A site that mixes nonpolar helical faces, a short strand and scattered charges poses a double problem: a binder must cover the hydrocarbon while giving partners to the polar groups it takes from water. Here the site belongs to carboxyvinyl-carboxyphosphonate phosphorylmutase from Chitinophagaceae, and the binder is an antibody Fv, numbered sequentially along each chain. All structures and outcomes are computed predictions, and none comes from an assay.

Target: MNNYEIFLQLHQQPTPFIIANAWNVKSASRIEENGYKAIATSSSAIANSLGYEDGEKIPFSELLFVIRRISACTSIPLSVDLERGYTNDLAELNDNIRQLIEAGVVGINLEDAAVKTLAECGVKRISMAVFLYNATYKHLDTLVKKVNAEQSFTSLF

Starting Fv: VH: EVQLVESGGGLVQPGGSLRLSCVASGLTSIFYIMSWVRQAPGKGLEWVSAILMIAGVTYYSDSVKGRFTISRDSSMNTLYLQMDSLRVEDTAVYFCARDKDPESGEIFFPLSYFLYWGQGTLVTVSS VL: QSVVTQPPSVSAAPGQKVTISCSGGSFGVSLLALSWYQQLPGTAPKLLIYDVNKRASGIPDRFSGSKSGTSATLDITGLQTGDEADYYCGTVDFNRKTYVFGGGTKLTVL

Backbone model:
Amino acid sequence: MNNYEIFLQLHQQPTPFIIANAWNVKSASRIEENGYKAIATSSSAIANSLGYEDGEKIPFSELLFVIRRISACTSIPLSVDLERGYTNDLAELNDNIRQLIEAGVVGINLEDAAVKTLAECGVKRISMAVFLYNATYKHLDTLVKKVNAEQSFTSLF
Amino acid sequence: EVQLVESGGGLVQPGGSLRLSCVASGLTSIFYIMSWVRQAPGKGLEWVSAILMIAGVTYYSDSVKGRFTISRDSSMNTLYLQMDSLRVEDTAVYFCARDKDPESGEIFFPLSYFLYWGQGTLVTVSS
Amino acid sequence: QSVVTQPPSVSAAPGQKVTISCSGGSFGVSLLALSWYQQLPGTAPKLLIYDVNKRASGIPDRFSGSKSGTSATLDITGLQTGDEADYYCGTVDFNRKTYVFGGGTKLTVL
Repeated sequence: MNNYEIFLQLHQQPTPFIIANAWNVKSASRIEENGYKAIATSSSAIANSLGYEDGEKIPFSELLFVIRRISACTSIPLSVDLERGYTNDLAELNDNIRQLIEAGVVGINLEDAAVKTLAECGVKRISMAVFLYNATYKHLDTLVKKVNAEQSFTSLF
Repeated sequence: EVQLVESGGGLVQPGGSLRLSCVASGLTSIFYIMSWVRQAPGKGLEWVSAILMIAGVTYYSDSVKGRFTISRDSSMNTLYLQMDSLRVEDTAVYFCARDKDPESGEIFFPLSYFLYWGQGTLVTVSS
Repeated sequence: QSVVTQPPSVSAAPGQKVTISCSGGSFGVSLLALSWYQQLPGTAPKLLIYDVNKRASGIPDRFSGSKSGTSATLDITGLQTGDEADYYCGTVDFNRKTYVFGGGTKLTVL
């Protein structure tokens, strides 16, 4: 069963499925290793992890690099949050979407086009948004503070 | 209301060429797949080709691959089918068809099902 | 090249039930995306059922779809003379990235 069929089947289940949000290869790999059936991206997490502000400030080429790396290193369906498409130019939007399809992406979320929200008819999937990313780096902050306070590497072992 | 109007059918000799057009109106989205579906006289439906309108990604049945080219104009409201090296077996009514608009907030690739249909244009390939 | 099989014809009397089958087999044809179309003589096809069992807008509930194992079925209850038409199943071949129609079933109302 190819990834499109898998993704379609997940959305046809009687109960919503949980999808986890990745921002790099490592987070995506951990999600897959822990039995998740599909990967979503978090546009804010990807942007933040590369030092950009939220709101399409990351260049599409850098977003696409992350997407290509995730797709190359995982085997379950990948869906991409494309915000408003990273361009106001229709020809460039066409190029962006084509490149995502060629990278193996099975679906996108796109604002301000004909893309609808999952408002009322039935929630089919439940995402973690940026929360997995935030929790990860809160824990990292805790660890680096503890090493500094203890003047020792003991807490990392 | 979505409306699809085909044109460009006619009589052509084997080995000839013909270009079909389908003008779409009443569209509420740019995230849809357009297809050509044909029906030879007294025969069933045969899917011919499709294009994802926004990305320009194309798909072809084996029976037409290499001879037919699907495309769209820059405004993405007109679909074309360029038919080259025509054979008698290509004689059919050619329908333009379109899937439904996305409803769930995700755009899934690739092909789906055909909610909207034109009334067809007849192509006759005969000596 | 349809690897999707339908019976060539079915018939029943007005008020009766008919069942039309559609079998995809092992060639990568998906039943998850299977649709049913009605074609009245001289007209374009009309979508009846999509995603196996969902009725298109305006289609009466005497038309229903289901699947079991490797086949899908269209059921028509309360058969009317206006239901006399050709019926096609269609679905995606995800491996070839093509769409495939079944060969069609002619329904005769006796």

Each variant is compared with the parent sequence, the best design up to that point.

The heavy-chain p.Gly105Asn variant is predicted to gain affinity. Glycine, in CDR-H3, only grazes the target. Asparagine pairs its backbone with target Leu110, rests against Leu110 and Glu111, and hydrogen-bonds to the backbone of Asp112, Ala113 and Ala114. A small amide probably suits this stretch because it satisfies exposed peptide groups. The change is kept.

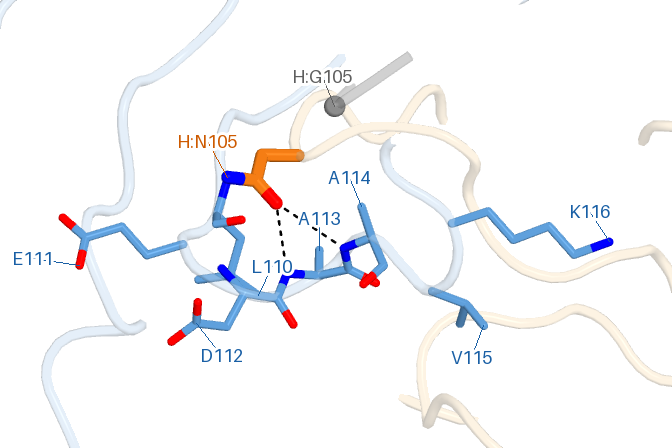
Heavy-chain p.Gly105Asn beside target Leu110 to Lys116, with the old side chain gray, the new one orange and the target blue. Dashes in these pictures mark polar contacts in a single prediction; the description keeps to bonds found in a majority of the models.

Judged against the parent sequence, the modelled hold of light-chain p.Lys97Phe is neither firmer nor looser. The CDR-L3 lysine has no steady partner, whereas phenylalanine lies against target Tyr4. Heavy-chain Glu106 meanwhile loses target His11, which may offset the aromatic contact. The parent sequence stands.

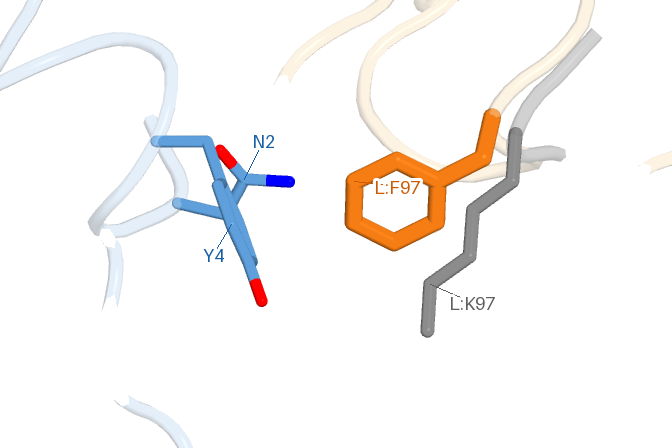
Light-chain p.Lys97Phe with target Asn2 and Tyr4.

With heavy-chain p.Phe109Leu, predicted binding falls. The CDR-H3 phenylalanine covers target Ile97, Ile101 and Val105 through Ile108, and pairs its backbone with Val106. The leucine variant cannot be placed reliably, which suggests that this nonpolar patch needs the breadth of a ring. Phenylalanine stays.

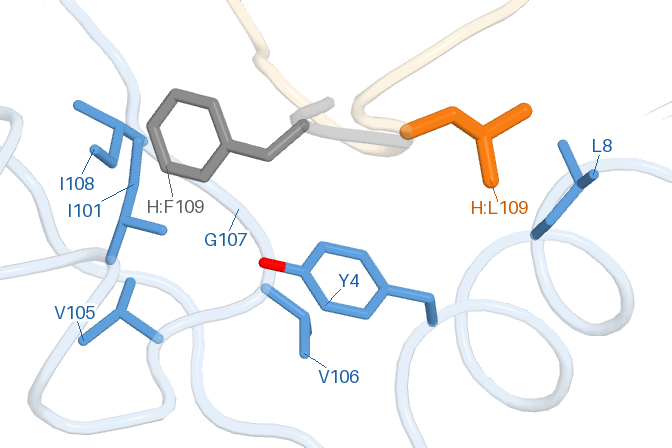
Heavy-chain p.Phe109Leu with target Ile101 and Val105 to Ile108.

The variant combining heavy-chain p.Pro110Gly and light-chain p.Lys97Phe is expected to gain affinity. Proline and glycine both merely brush target Tyr4, but light-chain Phe97 and heavy-chain Phe108 now lie against it, while CDR-H3 gives up contacts with target Val115. Since Phe97 alone made little difference, glycine appears to contribute, perhaps by letting the loop settle around Tyr4. Both changes enter the parent sequence.

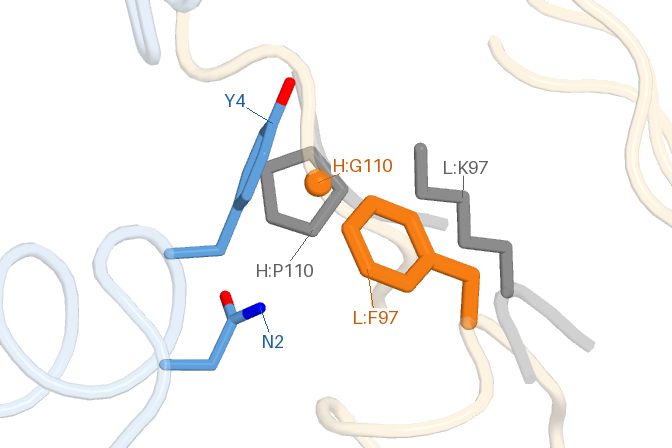
Heavy-chain p.Pro110Gly and light-chain p.Lys97Phe with target Asn2 and Tyr4.

Against this parent sequence, heavy-chain p.Phe108Leu has a looser computed hold. Leucine retains the ring's partners, target Tyr4 and Phe7, and adds Leu8 and His11. However, heavy-chain Glu106 loses His11, and heavy-chain Asn105 no longer packs against target Leu110. An aromatic ring may fit these aromatic neighbours better and keep the loop in position, and it is retained.

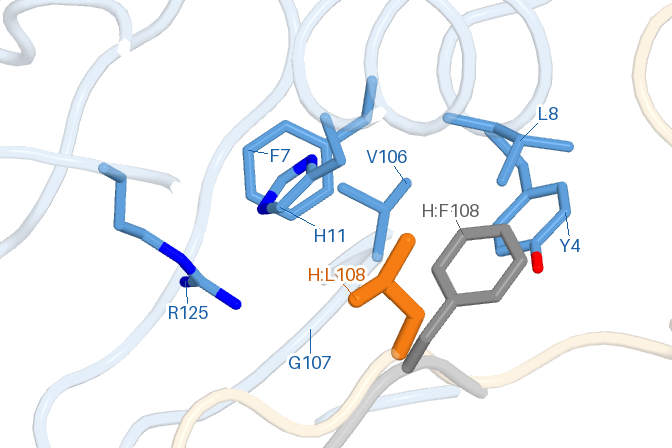
Heavy-chain p.Phe108Leu with target Tyr4, Phe7, Leu8 and His11.

Heavy-chain p.Ile107Leu with light-chain p.Phe97Lys lowers predicted binding. Leucine preserves isoleucine's backbone pairing with target Ile108 and also reaches Leu110 and Ala113, while lysine abandons target Tyr4. The lost aromatic contact is a plausible cause, though the changes cannot be separated. Neither is kept.

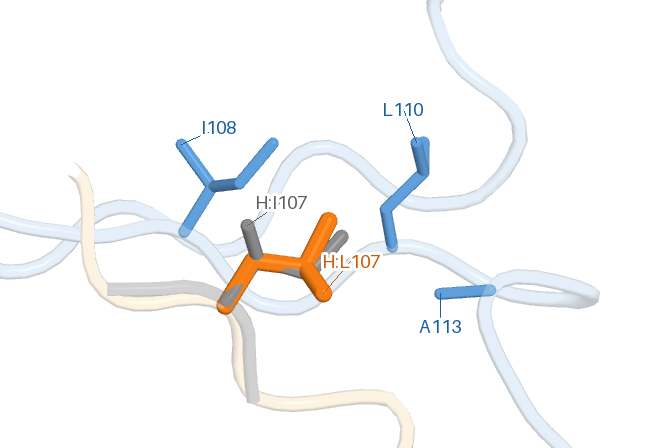
Heavy-chain p.Ile107Leu with target Ile108, Leu110 and Ala113.

The variant carrying heavy-chain p.Ser29Met and light-chain p.Phe94Tyr is predicted to gain affinity. In CDR-H1, serine skims target Ala114 and methionine finds no lasting partner. In CDR-L3, tyrosine stays against target Asn2, Tyr4 and Glu5, but loses Leu8 and a backbone hydrogen bond to Asn2. Elsewhere, heavy-chain Glu103 forms a salt bridge with target Lys124, and heavy-chain Asn105 hydrogen-bonds to target Asn109. The benefit may therefore be indirect, and neither change can claim it alone. Both are carried forward.

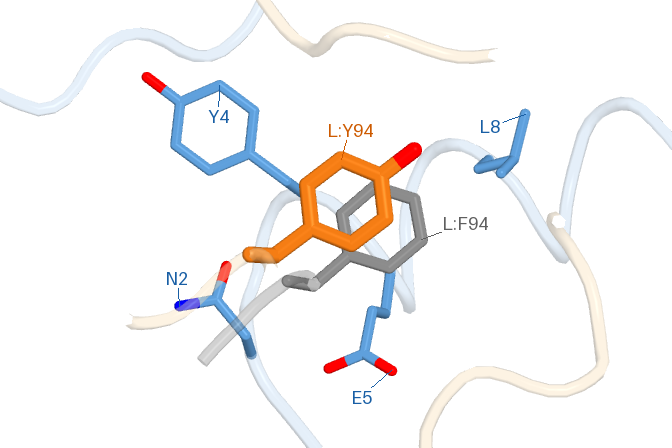
Light-chain p.Phe94Tyr with target Asn2, Tyr4, Glu5 and Leu8.

Relative to the parent sequence, the modelled hold of heavy-chain p.Gly110Leu is far looser. Leucine presses against target Tyr4, which glycine hardly meets, and heavy-chain Phe108 loses that residue. Bulk here probably displaces a better contact or restricts the loop, consistent with the earlier gain when proline was removed. Glycine remains.

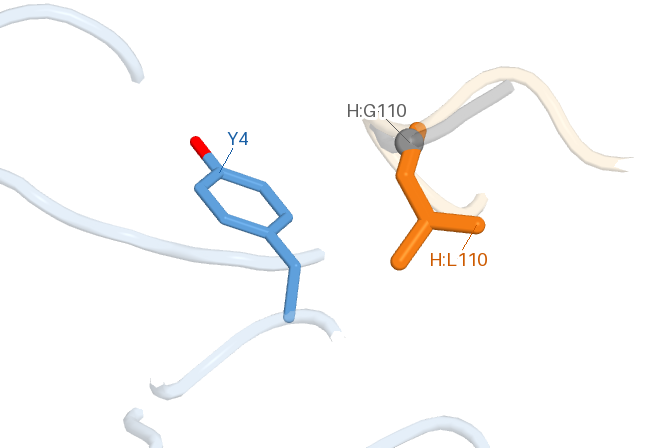
Heavy-chain p.Gly110Leu with target Tyr4.

For light-chain p.Val29Leu together with light-chain p.Tyr94Phe, computed binding is down. Neither residue at CDR-L1 position 29 engages the target steadily. Phenylalanine recovers target Leu8, but the salt bridge from heavy-chain Glu103 to target Lys124 disappears. This hints that Tyr94 helps the overall fit, although the other change may share the cost. Both are dropped.

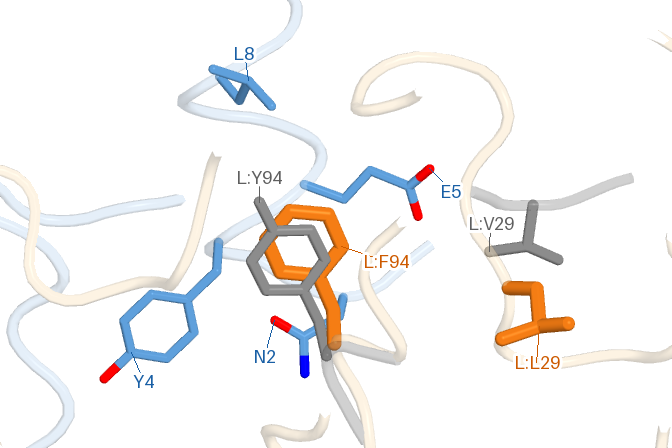
Light-chain p.Tyr94Phe and p.Val29Leu with target Asn2, Tyr4, Glu5 and Leu8.

The variant with heavy-chain p.Ile107Leu and p.Gly110Glu is expected to lose much affinity. In the parent sequence, Ile107 lies along target Ile108, Leu110 and Ala113, and Gly110 sits near Tyr4. The variant has no dependable bound arrangement. Because Leu107 was accommodated earlier, a bulky charge beside Tyr4 is the likelier cause, though it is not isolated. The parent sequence is unchanged.

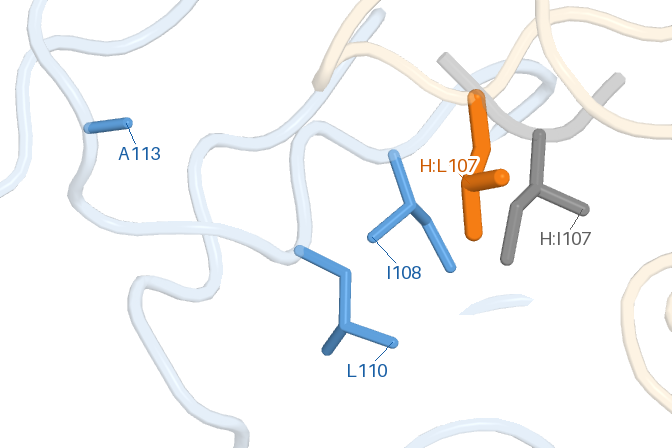
Heavy-chain p.Ile107Leu with target Ile108, Leu110 and Ala113.

Compared with the parent sequence, heavy-chain p.Val57Asp has a looser predicted hold. The CDR-H2 valine rests on target Arg98, whereas aspartate only skirts Arg98 and Ile101 and forms no salt bridge. Arginine offers a hydrocarbon stem as well as a charge, and the stem may be what this position recognizes. Valine stays.

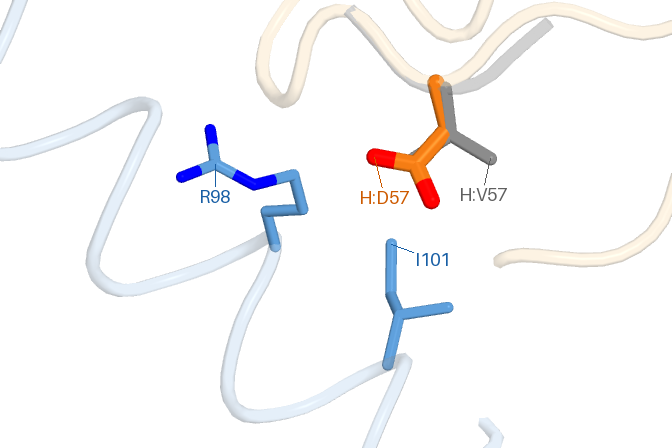
Heavy-chain p.Val57Asp with target Arg98 and Ile101.

Heavy-chain p.Leu52Phe with light-chain p.Phe97Gly sends modelled binding sharply down. The new CDR-H2 ring meets target Ile101, which leucine scarcely reaches, but heavy-chain Ile54 loses its backbone hydrogen bond to target Asn94, and heavy-chain Ala55 loses target Ile97. Glycine also forfeits the contact with target Tyr4. Crowding at one place and a gap at the other could both contribute. Neither change is retained.

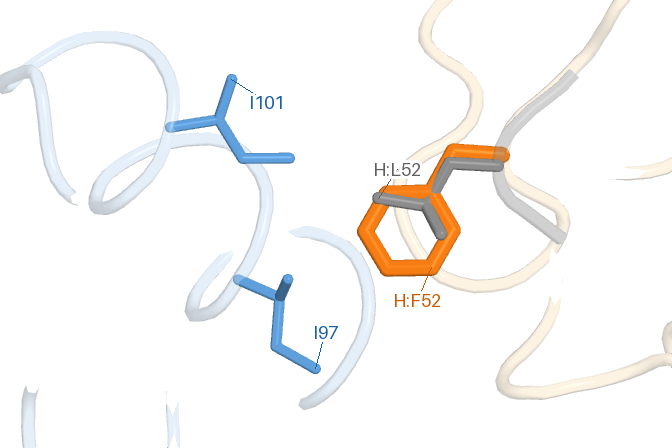
Heavy-chain p.Leu52Phe with target Ile97 and Ile101.

The light-chain p.Asp51Asn variant is predicted to keep the affinity of the parent sequence. Acid and amide alike touch and hydrogen-bond to target Gln12, so this CDR-L2 position seems not to depend on charge. Aspartate remains.

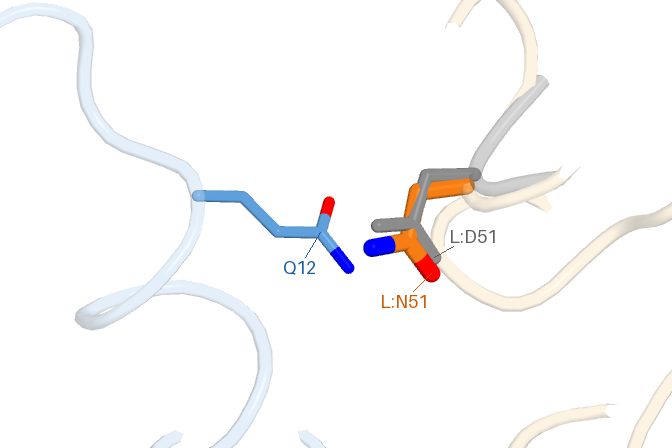
Light-chain p.Asp51Asn with target Gln12.

Set against the parent sequence, heavy-chain p.Ala55Val with light-chain p.Tyr94Phe has a much looser computed hold. Valine extends alanine's contact with target Ile97 to Asn94, Arg98 and Ile101, and phenylalanine regains target Leu8. Yet heavy-chain Arg72 loses its hydrogen bond to Asn94, and heavy-chain Glu103 again parts from target Lys124. The branched side chain may shift CDR-H2 on the helix, but its share of the loss is uncertain. Both changes are discarded.

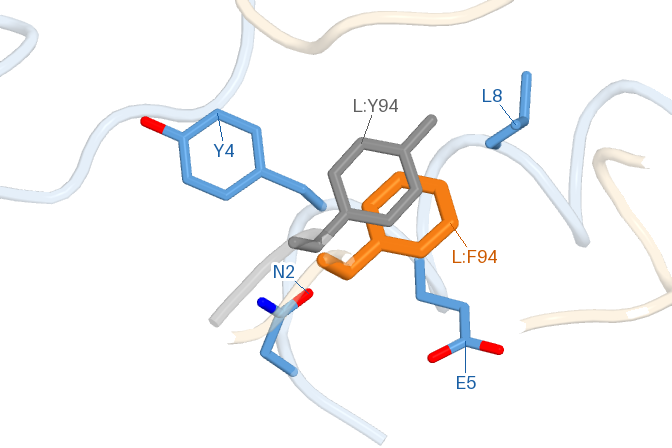
Light-chain p.Tyr94Phe with target Asn2, Tyr4, Glu5 and Leu8.

The best design overall carries heavy-chain p.Ser29Met, p.Gly105Asn and p.Pro110Gly with light-chain p.Phe94Tyr and p.Lys97Phe. It is predicted to bind far better than the starting Fv, through a confidently modelled interface.

Final Fv: VH: EVQLVESGGGLVQPGGSLRLSCVASGLTMIFYIMSWVRQAPGKGLEWVSAILMIAGVTYYSDSVKGRFTISRDSSMNTLYLQMDSLRVEDTAVYFCARDKDPESNEIFFGLSYFLYWGQGTLVTVSS VL: QSVVTQPPSVSAAPGQKVTISCSGGSFGVSLLALSWYQQLPGTAPKLLIYDVNKRASGIPDRFSGSKSGTSATLDITGLQTGDEADYYCGTVDYNRFTYVFGGGTKLTVL

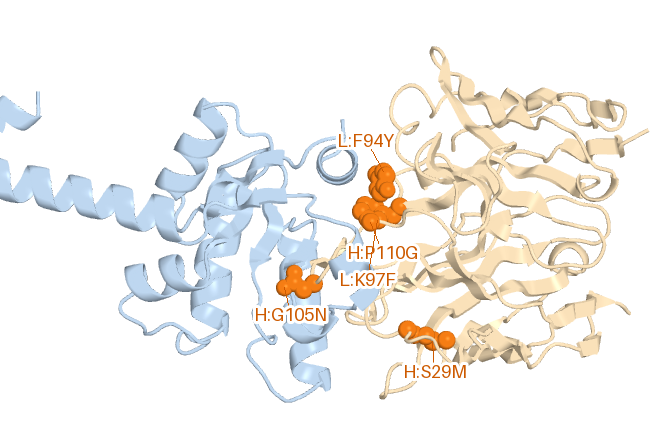
The final complex, with the target pale blue, the binder pale orange and side chains that differ from the start shown as orange spheres.

The predictions favor an interface carried by CDR-H3, whose backbone pairs with target Val106, Ile108 and Leu110. In the heavy chain they favor an amide at 105, phenylalanines at 108 and 109, and glycine at 110, with Glu103 and Glu106 meeting target Lys124 and Arg125. Compact nonpolar residues in CDR-H2 appear to suit the helix bearing target Ile97 and Arg98. In the light chain they favor Tyr94 and Phe97 around target Tyr4, though only in combination with other changes, and accept either aspartate or asparagine at 51. They disfavor leucine in place of the rings at heavy-chain 108 and 109, bulk at 110, aspartate at 57 and, less certainly, larger residues at 52 and 55. Added contact is no guarantee of better predicted binding, especially when it costs polar partnerships elsewhere.